# Substitutions in a nanobody against a DUF721 protein

The target is a DUF721 domain-containing protein from Candidatus Falkowbacteria.

Target sequence: MIYMQLFSDILSKYVKKTGLMKSVEASMVVEFVNSWFVAEWGEMMKTEAKAMSLKNDLLTIACMSSVAANEIKLREKLLLVTVNEKFGENTITHIKFML

Starting nanobody, numbered sequentially along the chain: QVQLQESGGGLVQAGGSLRLSCAASGSTVSFYQMGWYRQAPGKQRELVAVIMRRSIIYADSVKGRFTISRDNAKNTVYLQMDSLRPEDTAVYYCNAILESEPDASYWGQGTQVTVSS

Backbone model:
């Protein structure tokens, strides 16, 4: 148990340092968030908002309107918990909205 | 196809309790997220409570009064609503999101909850 946890910690640090696994993991998170928008609001959300990037723990979302941004902000806690449960703690800690 | 059926709504006096149920039927499917949303007349649909594998989220307005739970064997989610207030009056909708297709979500038809003063 302890050795498996220590090994996991070492591997995680290595992946972050190389950057390559960050890029693959980031694109998977971004794709999941965009799917989550559709699950929460339906297909129409595809034209209203788009997750653009995850850099470190900062997710950037482009919104076509302040209405779309406010809708996502109202469910921000759900989004963070959902992503972090699926991809690991602290995958996303902050969201930046671009109008 | 997966279908969600809500039950347990009705009329109740303020301070009372109701228990909502939502059963998923259809093929054997797994959901990573099930929850309850509500919509009062003239208002936008709002989140009430969501349950995932390890996490539960409540709206601030219902914390301490509502409890969400699920029965994985029955693919059923419950909402225990205690200390009900007139502002809890709404149509309550069940929502579930498939584990295998995260853009595939299902909504029930809704169940009316009316809390009289």
């Amino acid at each position: 148990m302890i050795y498996m946890q220590l090994f996991s910690d070492i591997l995680s640090k290595y992946v972050k340092k190389t950057g390559l696994m960050k890029s693959v993991e980031a694109s998977m998170v971004v794709e999941f968030v965009n799917s989550w928008f559709v699950a929460e609001w339906g297909e129409m959300m595809k034209t209203e908002a788009k997750a653009m990037s995850l850099k470190n723990d900062l997710l950037t979302i482009a919104c076509m309107s302040s209405v779309a941004a406010n809708e996502i902000k109202l469910r921000e806690k759900l989004l963070l918990v959902t992503v972090n449960e699926k991809f690991g703690e602290n995958t996303i800690t902050h969201i930046k909205f671009m109008l | 196809q997966v279908q969600l059926q809500e039950s347990g709504g009705g009329l109740v006096q303020a301070g009372g309790s109701l228990r909502l149920s939502c059963a998923a039927s259809g093929s054997t499917v797994s959901f990573y997220q099930m929850g309850w949303y509500r919509q009062a007349p003239g208002k936008q649909r709002e989140l009430v409570a969501v349950i995932m594998r390890r996490s539960i989220i409540y709206a601030d307005s219902v914390k301490g009064r509502f409890t969400i739970s699920r029965d994985n064997a029955k693919n059923t989610v419950y909402l225990q609503m205690d200390s009900l207030r007139p502002e809890d009056t709404a149509v309550y909708y069940c929502n579930a999101i498939l584990e295998s297709e995260p853009d595939a979500s299902y909504w029930g038809q809704g169940t009316q909850v009316t809390v009289s003063s």

Every structure and outcome here is computed rather than measured, so the effects are plausible predictions that remain untested.

## CDR1 and CDR2 near target Thr82

The first step, p.Gln33Phe, replaces a CDR1 glutamine that hydrogen-bonds to target Glu40 and Thr82. The variant is expected to be a much weaker binder than the starting design, which remains the incumbent, the design to beat. No reliable pose emerges. Phenylalanine cannot form those hydrogen bonds, and its ring probably fits poorly beside a charged carboxylate.

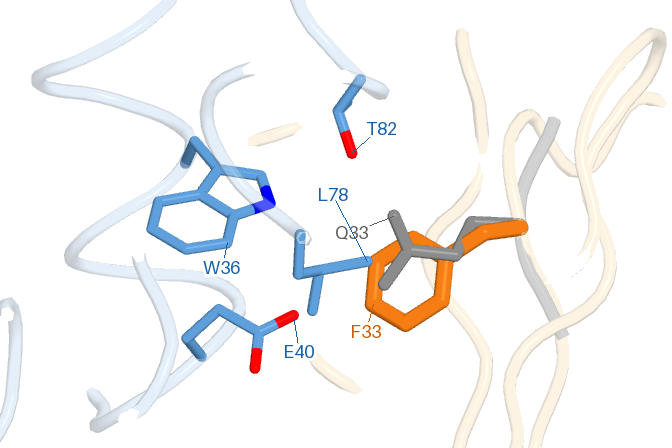
p.Gln33Phe on the earlier pose, with the old side chain gray, the new one orange, and target Trp36, Glu40, Leu78 and Thr82 blue. In every panel, a dashed line is a polar contact in that particular model; the text follows the consensus of the predictions, so the two can differ.

In CDR2, p.Met52Tyr changes a residue resting against target Val81 and Thr82. A much weaker binder is expected, and methionine stays. The variant cannot be placed with confidence, perhaps because a rigid ring cannot follow the helix surface as flexible methionine does.

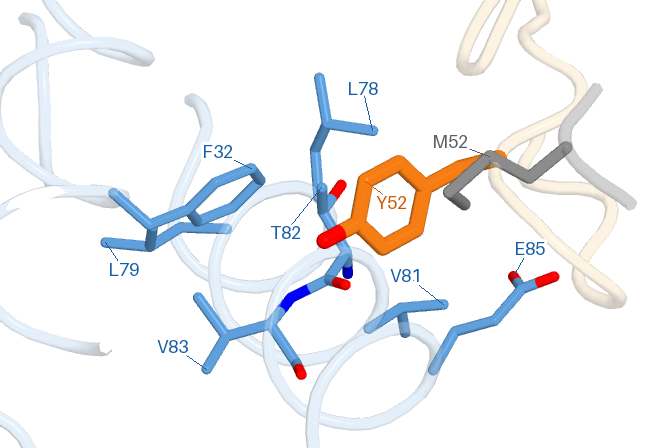
p.Met52Tyr on the earlier pose, amid target residues including Leu78, Val81, Thr82 and Glu85.

## The CDR2 and CDR3 loops

Next comes p.Ile57Val/p.Ala104Thr. Binder Ile57 lies against target Leu78 and Val81, while Ala104 in CDR3 has no lasting contact. This design is expected to be a stronger binder and becomes the incumbent. Val57 keeps both partners and adds target Lys77, and Thr104 grazes target Ala39. Binder Gln33 loses its hydrogen bond to target Thr82, and binder Ser105 its packing against Ala39. The shorter valine may sit more snugly on the helix, but neither substitution can be credited alone.

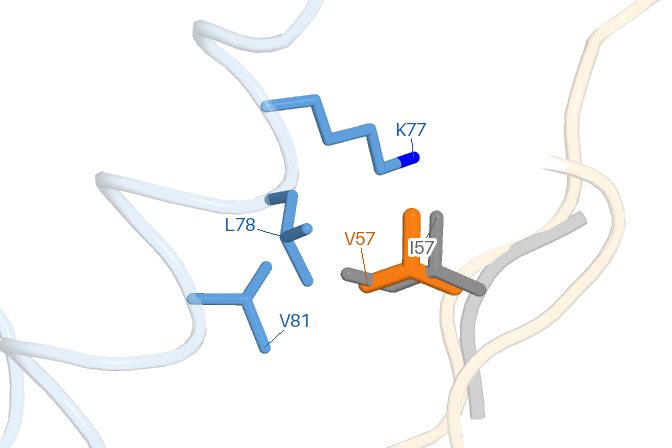
p.Ile57Val beside target Lys77, Leu78 and Val81.

With p.Glu99Leu, a CDR3 residue that has no regular target partner turns hydrophobic. The result is expected to be a much weaker binder and is dropped. Leu99 finds no partner either. Binder Pro102 and Asp103 lose contact with target Ser35 and Val38, respectively, while binder Tyr32 gains a hydrogen bond to the backbone of target Thr82. The loop may be indirectly disturbed, though the contacts do not explain so large an effect.

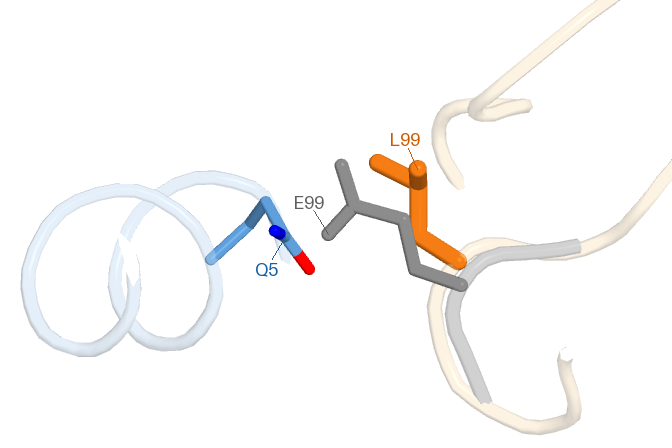
p.Glu99Leu near target Gln5, with the old binder laid onto the new pose.

The step p.Arg53Ser/p.Arg54Ser shortens two CDR2 residues whose backbones hydrogen-bond to target Glu85. Arg54 also leans on that glutamate and bonds to its backbone. The prediction is a much weaker binder, so both arginines stay. No dependable pose is found. Serine could still make backbone bonds, which suggests that the arginines' reach or positive charge matters beside this acidic residue.

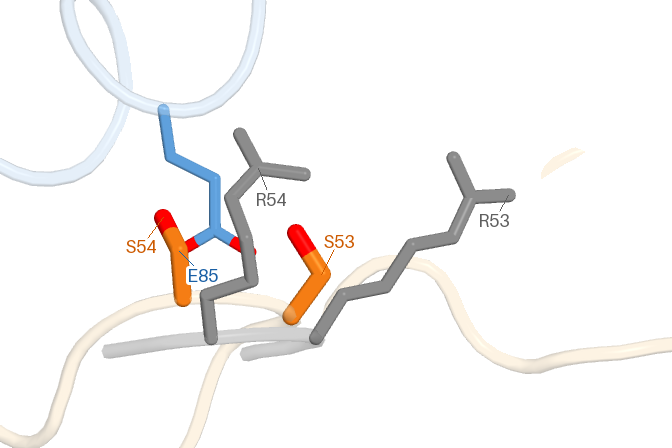
p.Arg53Ser/p.Arg54Ser on the earlier pose, next to target Glu85.

## Around target Phe32, Ala39 and Glu85

In p.Gln33Met/p.Pro102Leu, the outgoing glutamine only brushes target Trp36, Glu40, Leu78 and Thr82, and the proline sits against target Phe32 and Ser35. The pair is expected to give a weaker binder and is set aside. Met33 merely grazes Leu78, while Leu102 meets Phe32 and target Lys86. Losing the polar amide may hurt, as with phenylalanine at this position, but removing proline could also loosen CDR3.

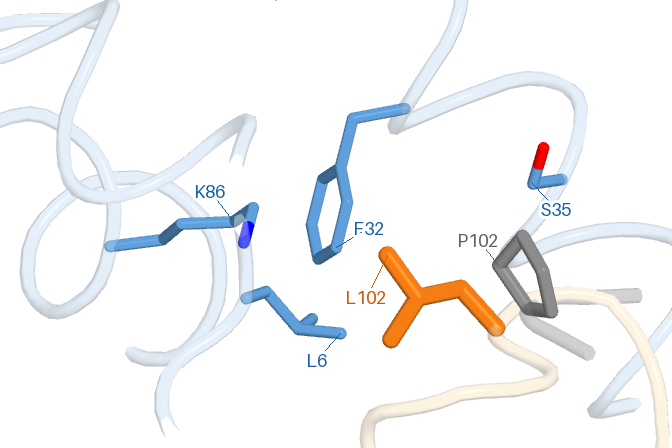
p.Pro102Leu with target Leu6, Phe32, Ser35 and Lys86, the old binder laid onto the new pose.

The substitutions p.Arg53Phe/p.Ser105Arg alter an arginine whose backbone bonds to target Glu85 and a serine that hydrogen-bonds to the backbone of target Ala39. The incumbent holds, as this variant is expected to be a weaker binder. Both bonds survive, and Arg105 adds packing against Ala39 and a salt bridge to target Glu40. Binder Gln33 regains its bond to target Thr82, but binder Leu47 leaves target Leu78. That loss, or the missing charge at position 53, may outweigh the gains.

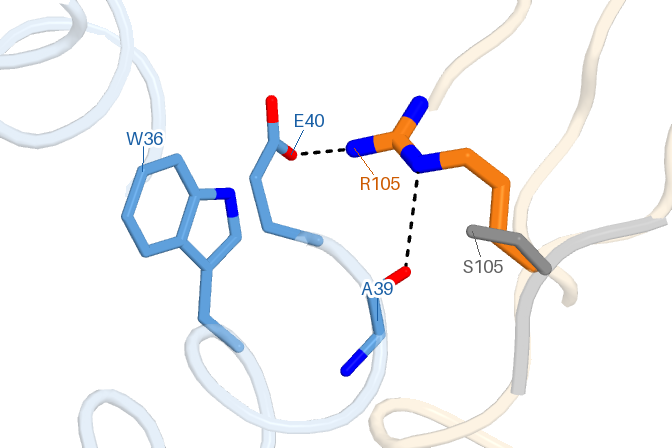
p.Ser105Arg with target Trp36, Ala39 and Glu40, the old binder laid onto the new pose.

For p.Val57Gln/p.Thr104Phe, the starting point is a valine against target Lys77, Leu78 and Val81 and a threonine just reaching target Ala39. A much weaker binder is expected, and neither substitution is kept. The complex has no trustworthy pose. Polar glutamine may suit the largely hydrophobic patch poorly, or phenylalanine may crowd CDR3.

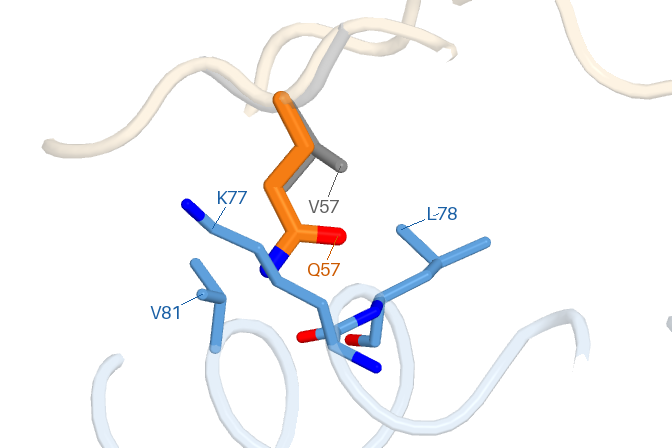
p.Val57Gln on the earlier pose, facing target Lys77, Leu78 and Val81.

The next step is p.Tyr32Glu/p.Ser55Asn. Binder Tyr32 rests on target Phe32 and Thr82, and binder Ser55 hydrogen-bonds to target Glu85 through both backbone and side chain. This variant is expected to be a much weaker binder and is discarded. Its placement is uncertain. Glutamate puts a charge where a ring met another ring, and asparagine may be too long to copy serine's bond; either could be responsible.

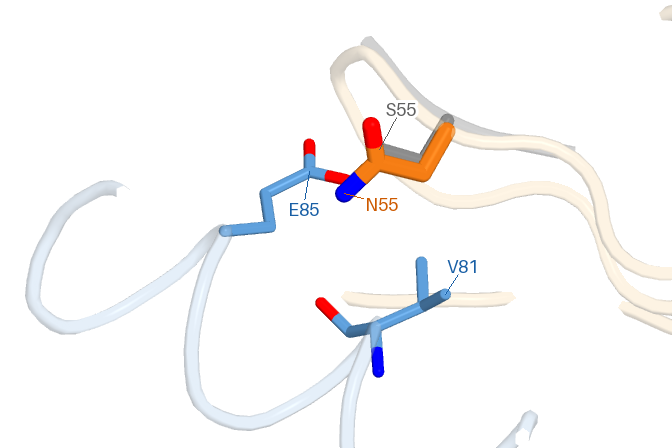
p.Ser55Asn on the earlier pose, near target Val81 and Glu85.

## CDR3 and the helix bearing target Ala39

With p.Val57Leu/p.Ser105Trp, both the valine on target Lys77, Leu78 and Val81 and the serine bonded to the backbone of target Ala39 grow larger. The expectation is a much weaker binder, leaving the incumbent in place. No convincing pose results. Tryptophan may be too bulky for serine's place, and leucine's different branching may add to the mismatch.

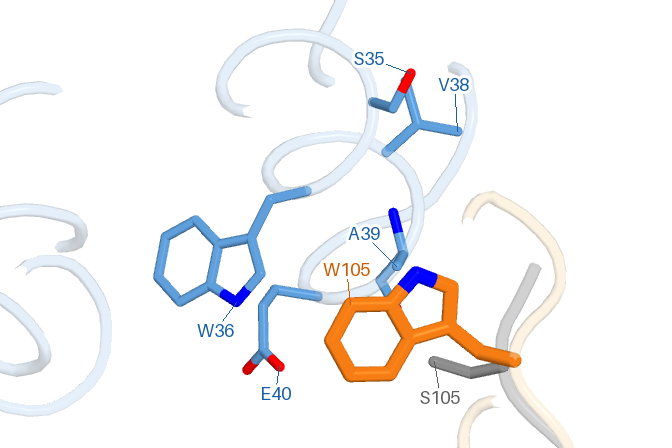
p.Ser105Trp on the earlier pose, with target Ser35, Trp36, Val38, Ala39 and Glu40.

In p.Ile97Leu/p.Ser105Trp, the same serine changes along with an isoleucine that lightly touches target Ala39 and Glu40. This design is expected to be a weaker binder and is not carried forward. The nanobody shifts: Leu97 meets target Phe32, and Trp105 lies on target Phe32, Trp36 and Ala39 without serine's hydrogen bond. Binder Tyr32 loses target Phe32, and binder Pro102 and Asp103 leave target Ser35. The new packing seems to come at the cost of existing contacts.

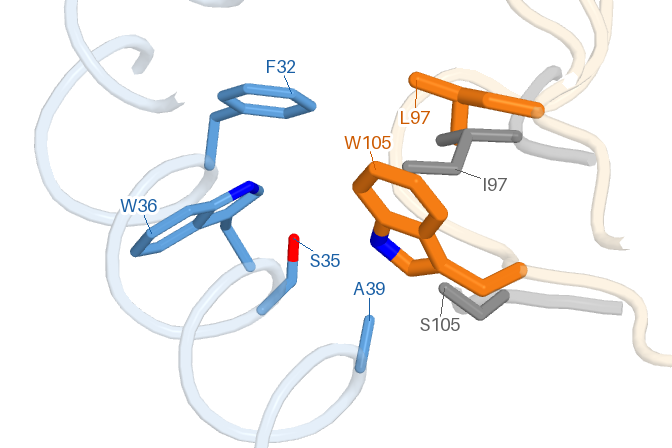
p.Ile97Leu/p.Ser105Trp with target Phe32, Ser35, Trp36 and Ala39, the old binder laid onto the new pose.

The single substitution p.Ser100Asn concerns a CDR3 residue with no persistent target contact. The variant is expected to be neither a stronger nor a weaker binder to any real degree, and serine stays. Asn100 is likewise unengaged, which probably explains the tolerance, although binder Tyr32 and Arg45 gain hydrogen bonds with target Thr82 and Arg75, respectively.

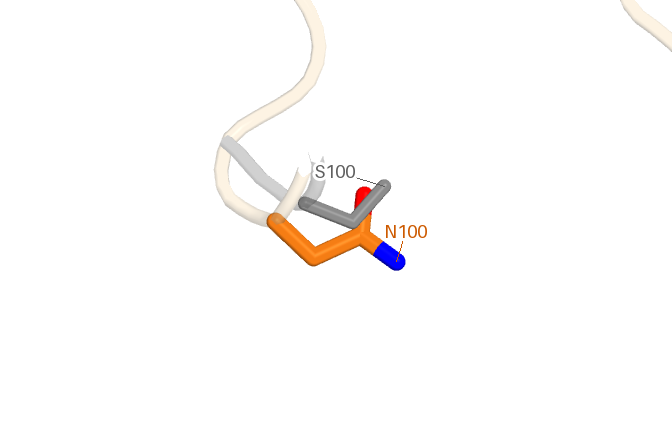
p.Ser100Asn, with no target residue close enough to be drawn.

Then p.Asp103Ala trims an aspartate that lies against target Ser35 and Val38, close to the like charge of target Glu43. A stronger binder is expected, and it becomes the incumbent. Ala103 retains the packing without the charge, so relief of repulsion is the likely reason. Binder Gln33 gains hydrogen bonds to target Trp36 and Thr82, and the backbone of binder Arg45 bonds to target Arg75, while binder Pro102 releases Ser35.

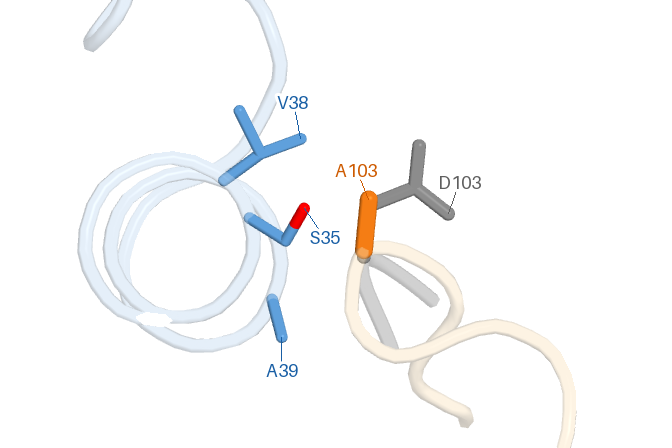
p.Asp103Ala beside target Ser35, Val38 and Ala39.

## Around target Val81 and Thr82

The step p.Met52Gly/p.Ile97Leu removes the side chain covering target Val81 and Thr82 and reshapes one resting on target Ala39. It is expected to yield a much weaker binder and is rejected. The pose moves, leaving Gly52 and Leu97 in faint contact with target Glu85 and Thr82, respectively. Binder Gln33 loses its bonds to target Trp36 and Glu40, and binder Tyr37 leaves target Arg75. Glycine probably leaves a gap, though Leu97 also featured in the earlier shift.

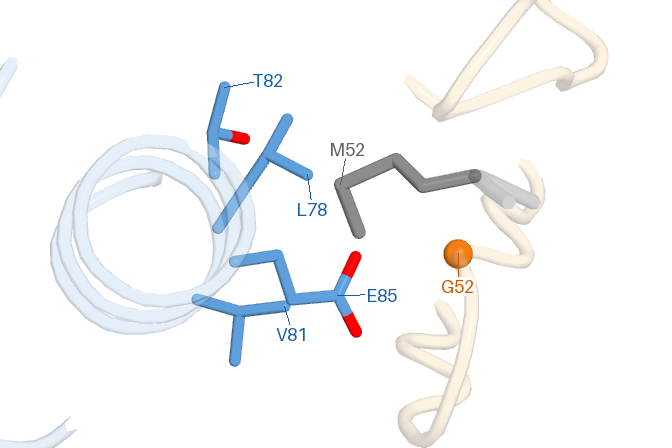
p.Met52Gly with target Leu78, Val81, Thr82 and Glu85.

In p.Tyr32Ile/p.Arg54Gln, the tyrosine being replaced spans target Phe32, Trp36 and Thr82, and the arginine lies along and bonds to target Glu85. The variant is expected to be a weaker binder, so the incumbent stands. Ile32 reaches only target Phe32, and Gln54 keeps only the bond from its own backbone. Binder Gln33 and Gln44 lose hydrogen bonds to target Thr82 and Glu71, respectively. Both smaller side chains cover less of the target, and either may contribute.

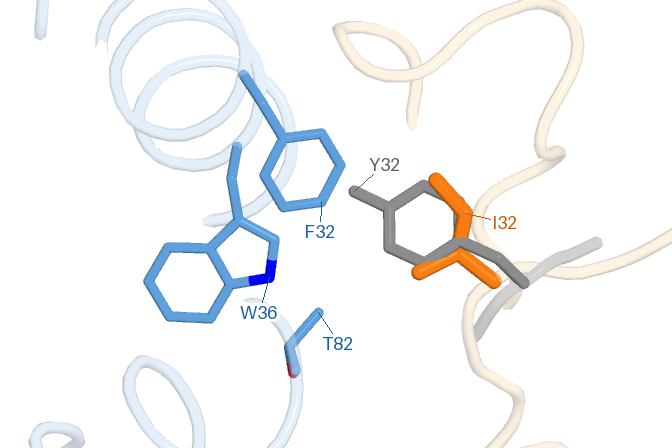
p.Tyr32Ile facing target Phe32, Trp36 and Thr82.

The pair p.Met52Gly/p.Ser105Ala takes away the methionine on target Val81 and Thr82 and the hydroxyl bonded to the backbone of target Ala39. A much weaker binder is expected, and the incumbent is retained. No pose is well supported. Lost hydrophobic packing and a lost hydrogen bond are both plausible causes.

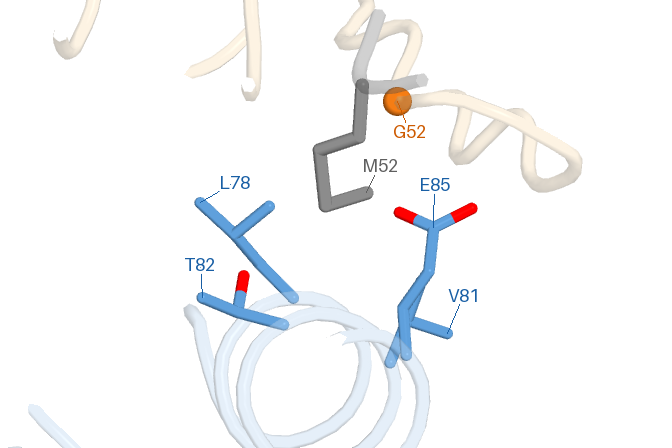
p.Met52Gly on the earlier pose, with target Leu78, Val81, Thr82 and Glu85.

## The whole interface

The best design carries p.Ile57Val/p.Asp103Ala/p.Ala104Thr. It is expected to be a much stronger binder than the start, with moderate confidence in its modelled interface.

Final sequence: QVQLQESGGGLVQAGGSLRLSCAASGSTVSFYQMGWYRQAPGKQRELVAVIMRRSIVYADSVKGRFTISRDNAKNTVYLQMDSLRPEDTAVYYCNAILESEPATSYWGQGTQVTVSS

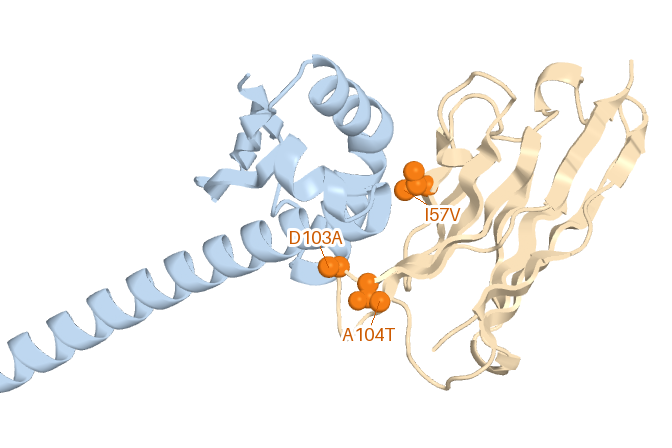
The final complex, with the target pale blue, the binder pale orange and the substituted side chains as orange spheres.

The predictions favor hydrophobic cover for target Leu78, Val81 and Thr82, supplied by binder Leu47, Val50, a flexible Met52 and a compact Val57. Beside it they favor an aromatic Tyr32 against target Phe32 and Trp36, and a polar Gln33 that joins binder Tyr37 in hydrogen-bonding to target Glu40. Target Glu85 appears best served by the binder's Arg53, Arg54 and small, polar Ser55.

In CDR3, the predictions favor a small, uncharged residue at 103 near target Glu43, with Ile97, Pro102 and Ser105 left in place. They disfavor phenylalanine at binder position 33, tyrosine at 52 and leucine at 99, even though that last position has no stable contact. Other preferences, including avoiding glycine at 52 and bulk at 105, rest on paired substitutions and are less certain.